# Nanobody design against a stress-response A/B barrel protein

The target was a stress-response A/B barrel domain-containing protein from Pseudomonadota.

Target sequence: MIRHVVLIRFRSDMSEAQISAIFNELHELEGRLPGLRAITSGRSKSPEKMERGYMHGFVADFDDWDALQAYQDDLQHQNVGAKLVASAESGKEGILCFDIEVIDRAD

Starting nanobody, numbered sequentially rather than by an antibody scheme: QVQLQESGGGLVQAGGSLRLSCAASERFLIYFDSGWFRQGPGKEREFAAAISDDGGSTYYADSVKGRFTISRDNDKNTVYLQMNSLKPDDTAVYYCAARLFFRPRGYRRPEKYLYWGQGTQVTVSS

Here is the predicted structure of the unmutated complex.
Amino acid sequence: MIRHVVLIRFRSDMSEAQISAIFNELHELEGRLPGLRAITSGRSKSPEKMERGYMHGFVADFDDWDALQAYQDDLQHQNVGAKLVASAESGKEGILCFDIEVIDRAD
Amino acid sequence: QVQLQESGGGLVQAGGSLRLSCAASERFLIYFDSGWFRQGPGKEREFAAAISDDGGSTYYADSVKGRFTISRDNDKNTVYLQMNSLKPDDTAVYYCAARLFFRPRGYRRPEKYLYWGQGTQVTVSS
């Protein structure tokens, strides 16, 4: 399973309602793209307060790397991605992507 | 929403040169890979050239290699297509297109591009 983690530093002129609307568009991909398992999104409520300004994010889980690539190629996803870049502080510098291959630990 | 606008098309004699420009709304083109596609009379839209968002990679169709040069000026938010040694077969409507920088492949495929300009006519007379 591939876990796609995206953290966003939104511009200060973006409201929570506007941010939620973007994440709702992202959630519309669930059930449409083969191999996309789930998307979860939200605002950090971490008591550690180590977000470094990346206060919002989402996690998308995929069956494999081919499913992640199909998501990246999808035009509806590309449209959401364009909104994220336009809404981010300093464009793509305000977007942190982190992809991991989730492997069961041998305990 | 990104708005793309081509300019620099026109009528030119064979062997001549034209420079096409593609301008976008502020902030957006610097975050996108850009491409030029063309559609000749009675033909399907075909790939001509592409450039990565940072300008580090360029790609060309075999039919234009050595004659066309794609470039970008991110300060002006503009992508260019320098077309030299033009042939009558280069006659087409030329379209600028943009896709998000996240994609590693598919720069030759028009269905992978999110935004498109309206096109500019290039006519090469013999």

All structures and binding effects described here were computed by structure prediction, and none was measured in a laboratory.

## 1. Phe28→Leu

In the starting design, Phe28 of the binder's CDR1 rested against the target's helical residue Ala86. With leucine there, predicted binding was much stronger, and the variant became the current lead. Leu28 reached both Val85 and Ala86 on the target, although binder Tyr115 lost its contact with target Ala82. The branched side chain may have fitted this nonpolar patch more easily in this setting.

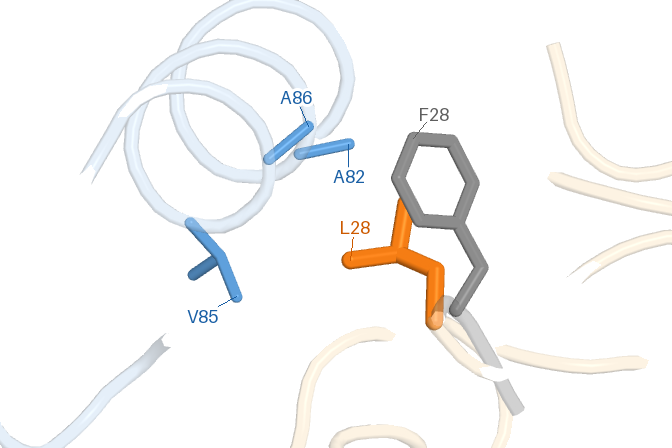
Phe28→Leu near target Ala82, Val85 and Ala86, with the old side chain gray, the new one orange and target residues blue. Each close-up shows one of several predicted models, with close polar atoms joined by dashes; the discussion ignores those that don't recur across predictions.

## 2. Leu114→Gln

Leu114, in the binder's CDR3, lay against target Gln78 and Asn79. Glutamine brought a large predicted loss and was dropped. The variant could not be placed reliably on the target, so its contacts were unknown. Even polar residues offer carbon surfaces for packing, and leucine probably covered these better than an amide could.

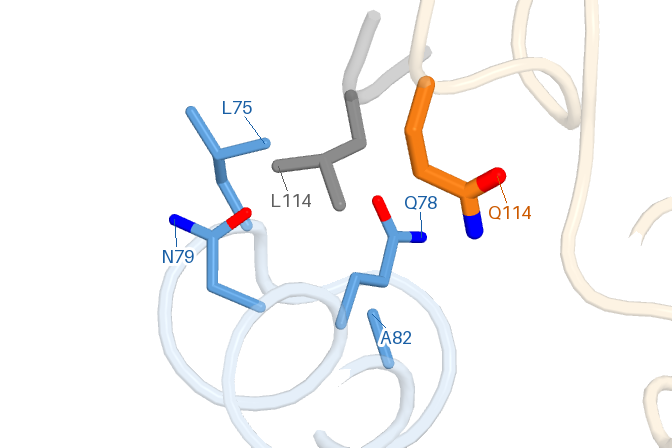
Leu114→Gln beside target Leu75, Gln78, Asn79 and Ala82.

## 3. Arg103→Lys

In the current lead, Arg103 of CDR3 touched target Gln69, Gln72 and Asp73, with a hydrogen bond to the Gln72 backbone and a salt bridge to Asp73. Predicted binding was essentially unchanged by lysine, and arginine stayed. Lys103 made only a hydrogen bond to Gln72, which suggested that the arginine's wider network contributed little.

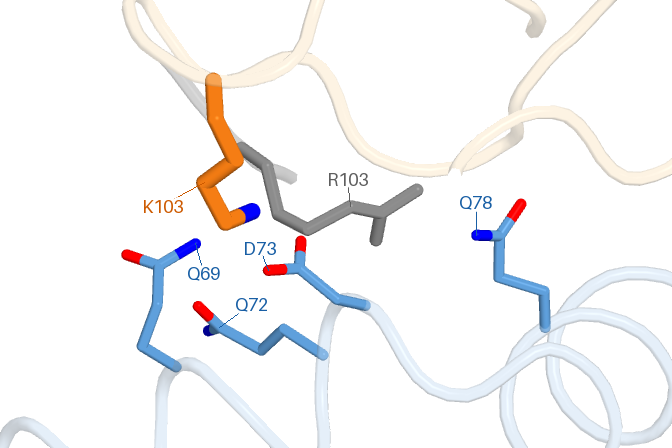
Arg103→Lys with target Gln69, Gln72, Asp73 and Gln78.

## 4. Leu100→Pro

Binder Leu100, in CDR3, hydrogen-bonded through its backbone to target Gln78 and nestled against Gln78 and Gly81. Proline sharply reduced predicted binding and was not kept. No dependable model of the complex emerged. Proline lacks a backbone NH and restricts the chain, so it may have disturbed the hydrogen bond as well as removing leucine's nonpolar reach.

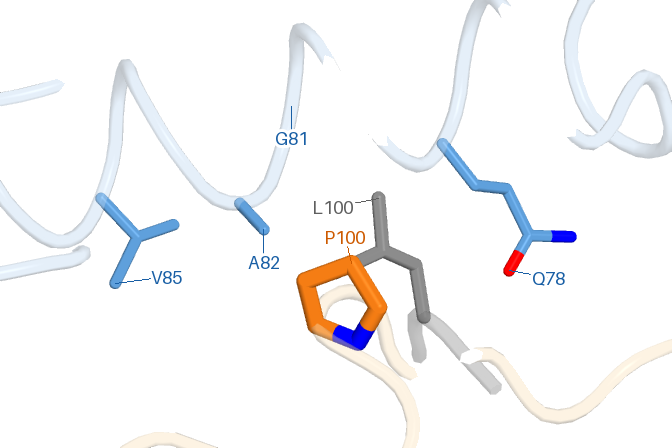
Leu100→Pro facing target Gln78, Gly81, Ala82 and Val85.

## 5. Asp53→Glu

Asp53, in the binder's CDR2, formed a salt bridge with target Lys92. Predicted binding was weaker with glutamate, so aspartate remained. The bridge survived, but binder Leu28 lost target Val85, and binder Arg103 lost both its contact with Gln69 and its bridge to Asp73. Accommodating the longer acid may have nudged the binder, spoiling the fit elsewhere.

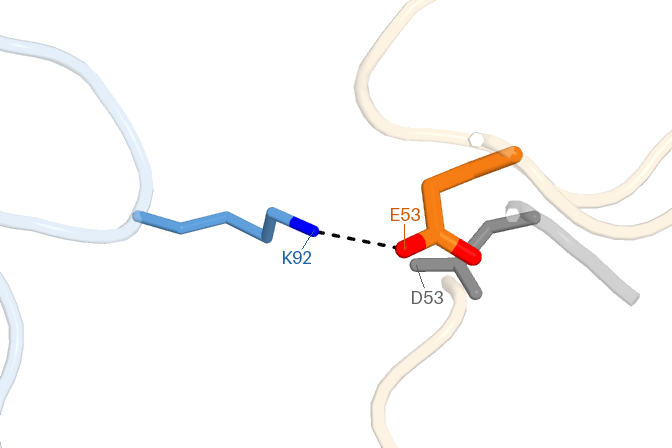
Asp53→Glu opposite target Lys92.

## 6. Tyr107→Gly

Tyr107 sat in CDR3 and had no consistent contact with the target. The substitution improved predicted binding, and this variant, carrying Leu28 and Gly107, became the current lead.

Gly107 made no consistent contact either. Binder Arg105 now touched target Gln69, while binder Arg103 gave up that contact and its salt bridge to Asp73. These shifts did not clearly explain the gain. Glycine can adopt backbone angles unfavorable to other residues, and it may have let the loop settle more comfortably.

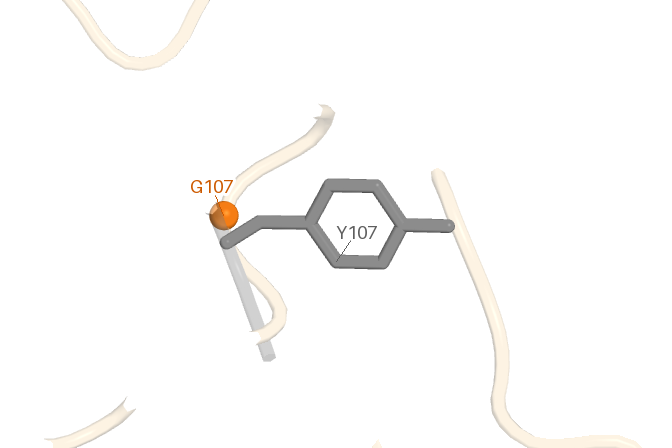
Tyr107→Gly, with no target residue near enough to be drawn.

## 7. Tyr31→Val

Tyr31 of CDR1 spanned target Val85, Gly91 and Lys92, and had a backbone hydrogen bond to Lys92. Valine gave a predicted loss and was set aside.

Val31 still touched Val85 and Lys92, but the Gly91 contact and the hydrogen bond disappeared. Binder Leu28 and Arg105 lost target Ala86 and Gln69, respectively, while binder Leu100 gained packing on Gln78 and Arg103 regained Gln69. Valine was probably too short to fill the space between the target's helix and the neighboring loop.

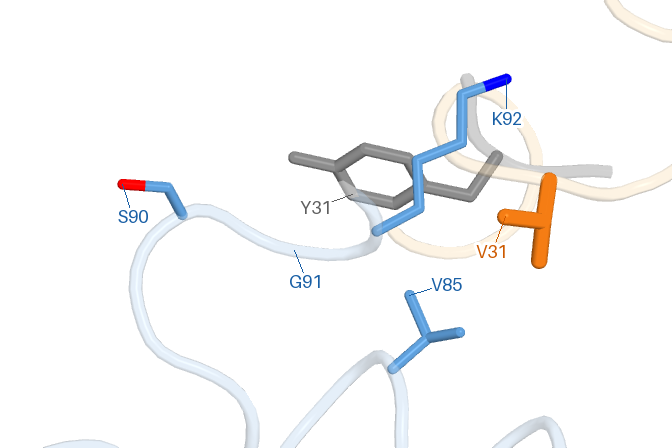
Tyr31→Val among target Val85, Ser90, Gly91 and Lys92.

## 8. Leu28→Pro

The current lead's Leu28 covered target Val85 and Ala86. With proline, predicted binding was reduced, and leucine was retained. Pro28 had no lasting contact with the target, and new packing of binder Leu100 against target Gln78 and Ala82 did not compensate. Both leucine and phenylalanine had reached this patch, so the position appeared to need a projecting hydrophobic side chain.

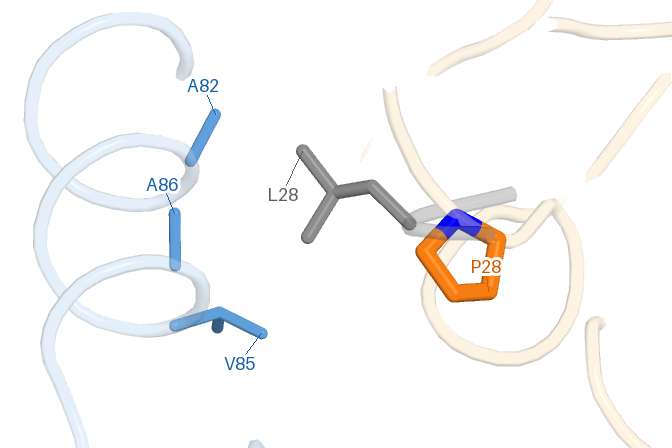
Leu28→Pro near target Ala82, Val85 and Ala86.

## 9. Leu100→Asn

Binder Leu100 lay over target Gly81 and kept its backbone hydrogen bond to Gln78. Predicted binding was far weaker with asparagine, which was discarded. The binder's placement became uncertain, as it had with proline. Asparagine retains a backbone NH, so the two results together pointed to the leucine side chain itself. A glycine leaves a bare spot on a helix, which a nonpolar group probably covers best.

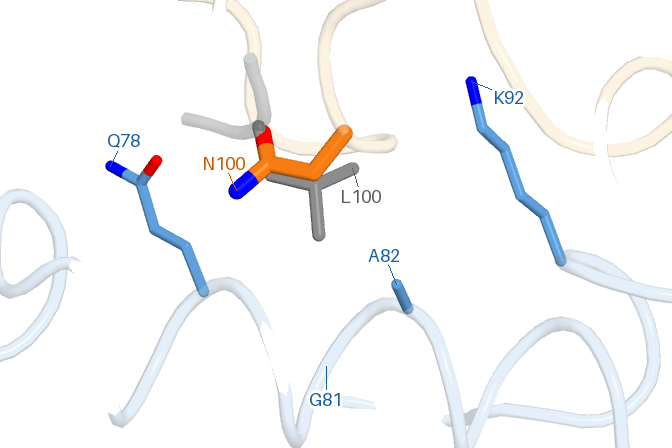
Leu100→Asn with target Gln78, Gly81, Ala82 and Lys92.

## 10. Tyr113→Lys

Tyr113, in CDR3, only grazed target Leu75. Lysine caused a large predicted loss, leaving the current lead in place. The model found no convincing bound arrangement. So slight a contact could hardly explain the result, and the aromatic ring may instead have supported the fold of CDR3.

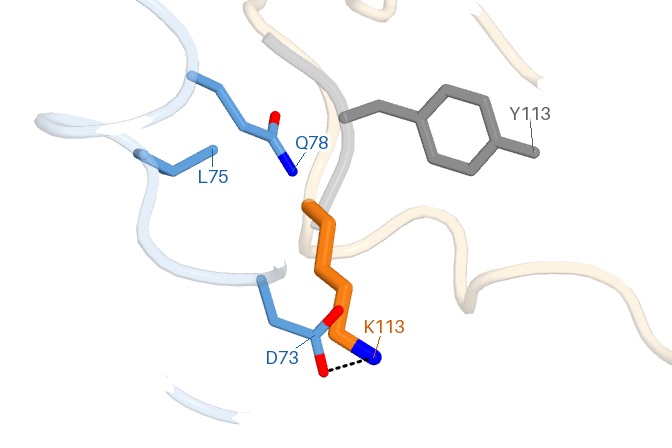
Tyr113→Lys near target Asp73, Leu75 and Gln78.

## 11. Tyr115→Ile

Tyr115, at the end of CDR3, brushed target Asn79 and Ala82. Predicted binding fell steeply with isoleucine, and tyrosine was kept. The variant had no trustworthy pose, and the marginal contacts did not account for this. A β-branched side chain may have been a poor replacement for a flat ring at the base of the loop.

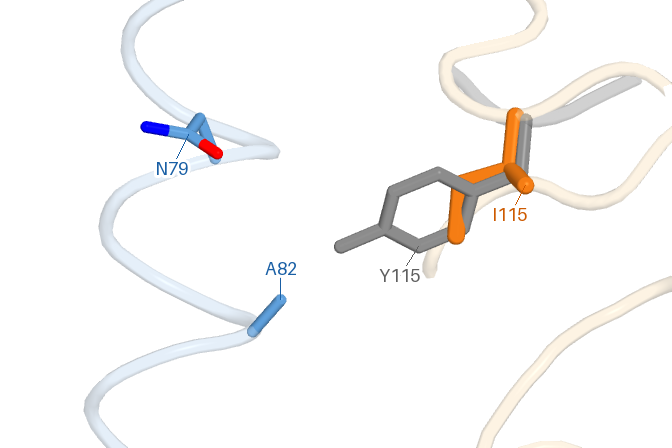
Tyr115→Ile beside target Asn79 and Ala82.

## 12. Arg99→Ser

Arg99, at the start of CDR3, formed a salt bridge with target Asp73 in the current lead. The serine variant had weaker predicted binding and was not carried forward. Ser99 hydrogen-bonded to target Gln78, binder Lys112 took up a bridge to Asp73, and binder Arg105 lost target Gln69. The replacement interactions apparently made up only part of what the long, charged arginine had supplied.

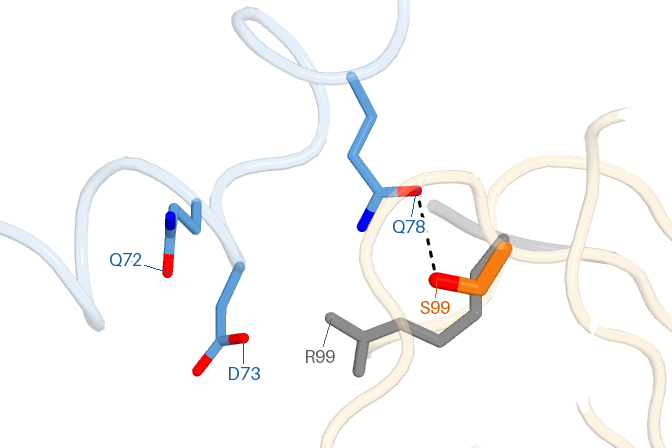
Arg99→Ser facing target Gln72, Asp73 and Gln78.

## 13. Arg105→Lys

Arg105 of CDR3 leaned on target Gln69. Lysine left predicted binding about the same, so the current lead stood. Lys105 had no persistent target contact, but binder Arg103 picked up Gln69 and binder Leu100 gained target Ala82. The Gln69 contact seemed to be a peripheral one that could pass between neighboring residues at little cost.

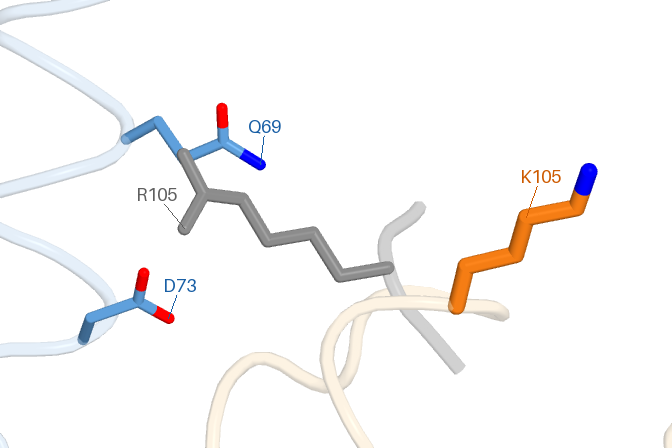
Arg105→Lys near target Gln69 and Asp73.

## 14. Phe101→Ala

In the current lead, Phe101 of CDR3 pressed against target Gln72, His77 and Gln78. Alanine reduced predicted binding and was rejected.

Ala101 made only glancing contact with target Lys92. Binder Tyr31 lost its hydrogen bond to Lys92 and binder Phe32 lost target Ala82, although binder Lys112 gained a bridge to Asp73. The ring probably both filled space against the target and helped hold the binder at an angle that engaged CDR1.

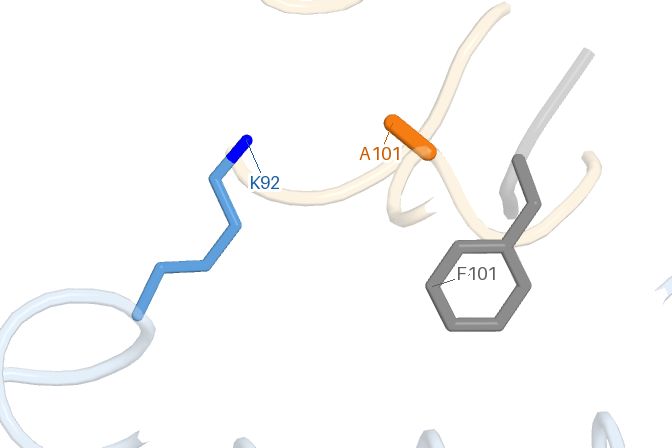
Phe101→Ala near target Lys92, with the old binder laid onto the new pose.

## 15. Arg99→Gly

This substitution removed the side chain of binder Arg99, the salt-bridge partner of target Asp73. The result was a large predicted loss, and arginine stayed. No reliable complex was obtained. Serine had also removed the charge but cost less, perhaps because it offered a hydrogen bond and left the base of the loop less flexible than glycine did.

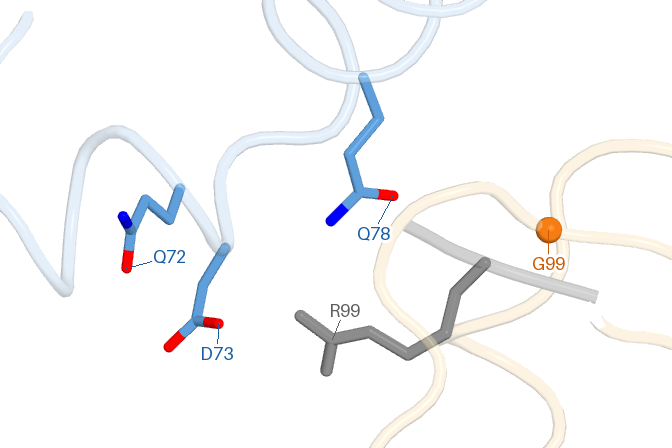
Arg99→Gly with target Gln72, Asp73 and Gln78.

## 16. Leu114→Gly

Binder Leu114 still rested on target Gln78 and Asn79. Predicted binding was greatly reduced by glycine, which was not adopted.

Gly114 made a backbone hydrogen bond to Gln78, and binder Lys112 bridged to target Asp73. However, binder Phe32, Phe101 and Arg105 lost target Ala82, Gln72 and Gln69, respectively. Together with the glutamine result, this suggested that nonpolar bulk at position 114 helped seat the whole interface.

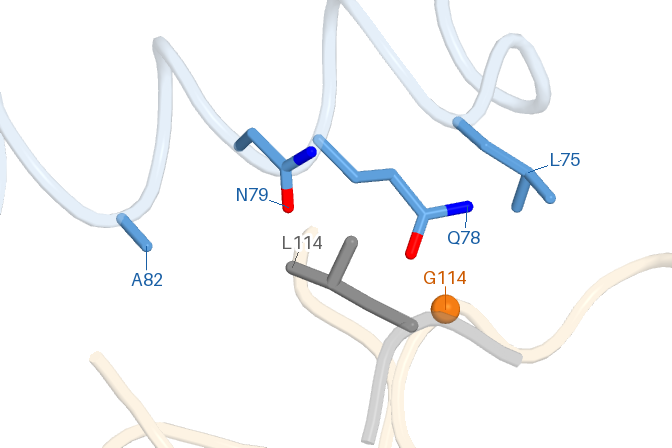
Leu114→Gly beside target Leu75, Gln78, Asn79 and Ala82.

## 17. Leu28→Phe

This substitution replaced binder Leu28, which touched target Val85 and Ala86, with the original phenylalanine, now alongside Gly107. It produced a predicted gain, and the variant became the current lead.

Phe28 lay against target Ala82 and Ala86, and binder Arg105 lost target Gln69. The ring now touched alanines on successive helical turns, whereas in the starting design it had reached only Ala86. This reversal of variant 1 may have reflected an altered fit with Gly107 present, though variability in the predictions could also have contributed.

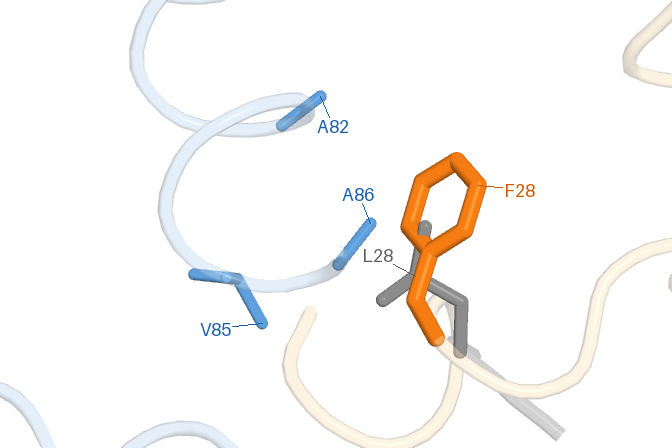
Leu28→Phe near target Ala82, Val85 and Ala86.

## 18. Tyr113→Thr

Binder Tyr113 remained in only faint contact with target Leu75. With threonine, predicted binding was much weaker, and tyrosine was retained. As with lysine, the model could not settle on a pose. Neither a long charged residue nor a small hydroxyl-bearing one had replaced the ring, consistent with a structural role that the target contacts did not reveal.

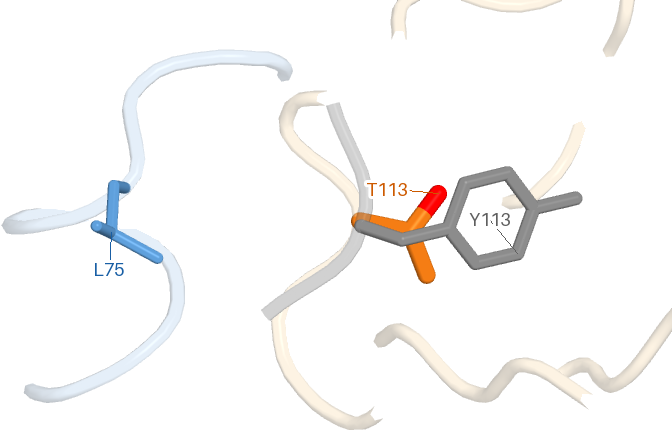
Tyr113→Thr near target Leu75.

## The final design and the target's preferences

Variant 17 was the best design overall, with a confidently modelled interface and much stronger predicted binding than the start. Because position 28 had returned to phenylalanine, its only net substitution was Tyr107→Gly, at a position with no consistent target contact.

Final sequence: QVQLQESGGGLVQAGGSLRLSCAASERFLIYFDSGWFRQGPGKEREFAAAISDDGGSTYYADSVKGRFTISRDNDKNTVYLQMNSLKPDDTAVYYCAARLFFRPRGGRRPEKYLYWGQGTQVTVSS

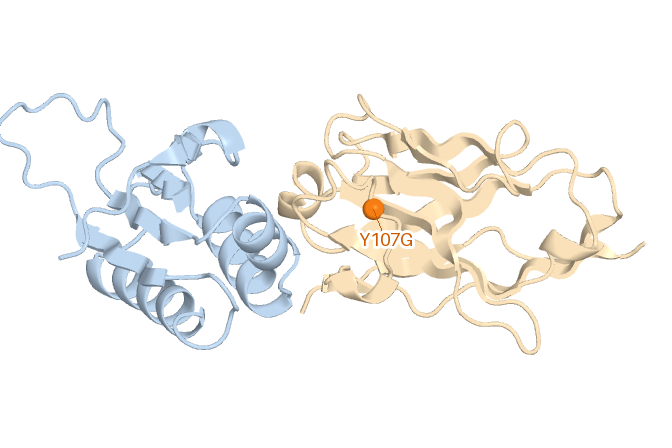
The whole final complex, with the target pale blue, the binder pale orange and the position that differs from the start shown as orange spheres.

The predictions favored hydrophobic coverage of the target's helical surface. Binder Leu100 sat over Gly81, Leu114 against Leu75, Gln78 and Asn79, and Phe101 against Gln72 and His77, while the backbones of binder Leu100 and Lys112 hydrogen-bonded to Gln78. In CDR1, position 28 suited a sizable hydrophobic residue, with phenylalanine over target Ala82 and Ala86 preferred once Gly107 was present. Binder Tyr31 supplied the reach to cover target Val85, Gly91 and Lys92. Binder Phe32 also touched Ala82 but was never varied.

Around this packing, the predictions favored complementary charges of suitable length: arginine at binder position 99 for target Asp73, and aspartate rather than glutamate at 53 for target Lys92. Within CDR3, they preferred glycine at 107 and tyrosine at 113 and 115, probably for the loop's shape, and tolerated lysine at 103 or 105.

They disfavored polar residues in place of the binder's Leu100 or Leu114, proline at 28 or 100, smaller side chains at 31, 99, 101 or 114, and removal of the rings at 113 and 115, however little those rings touched the target.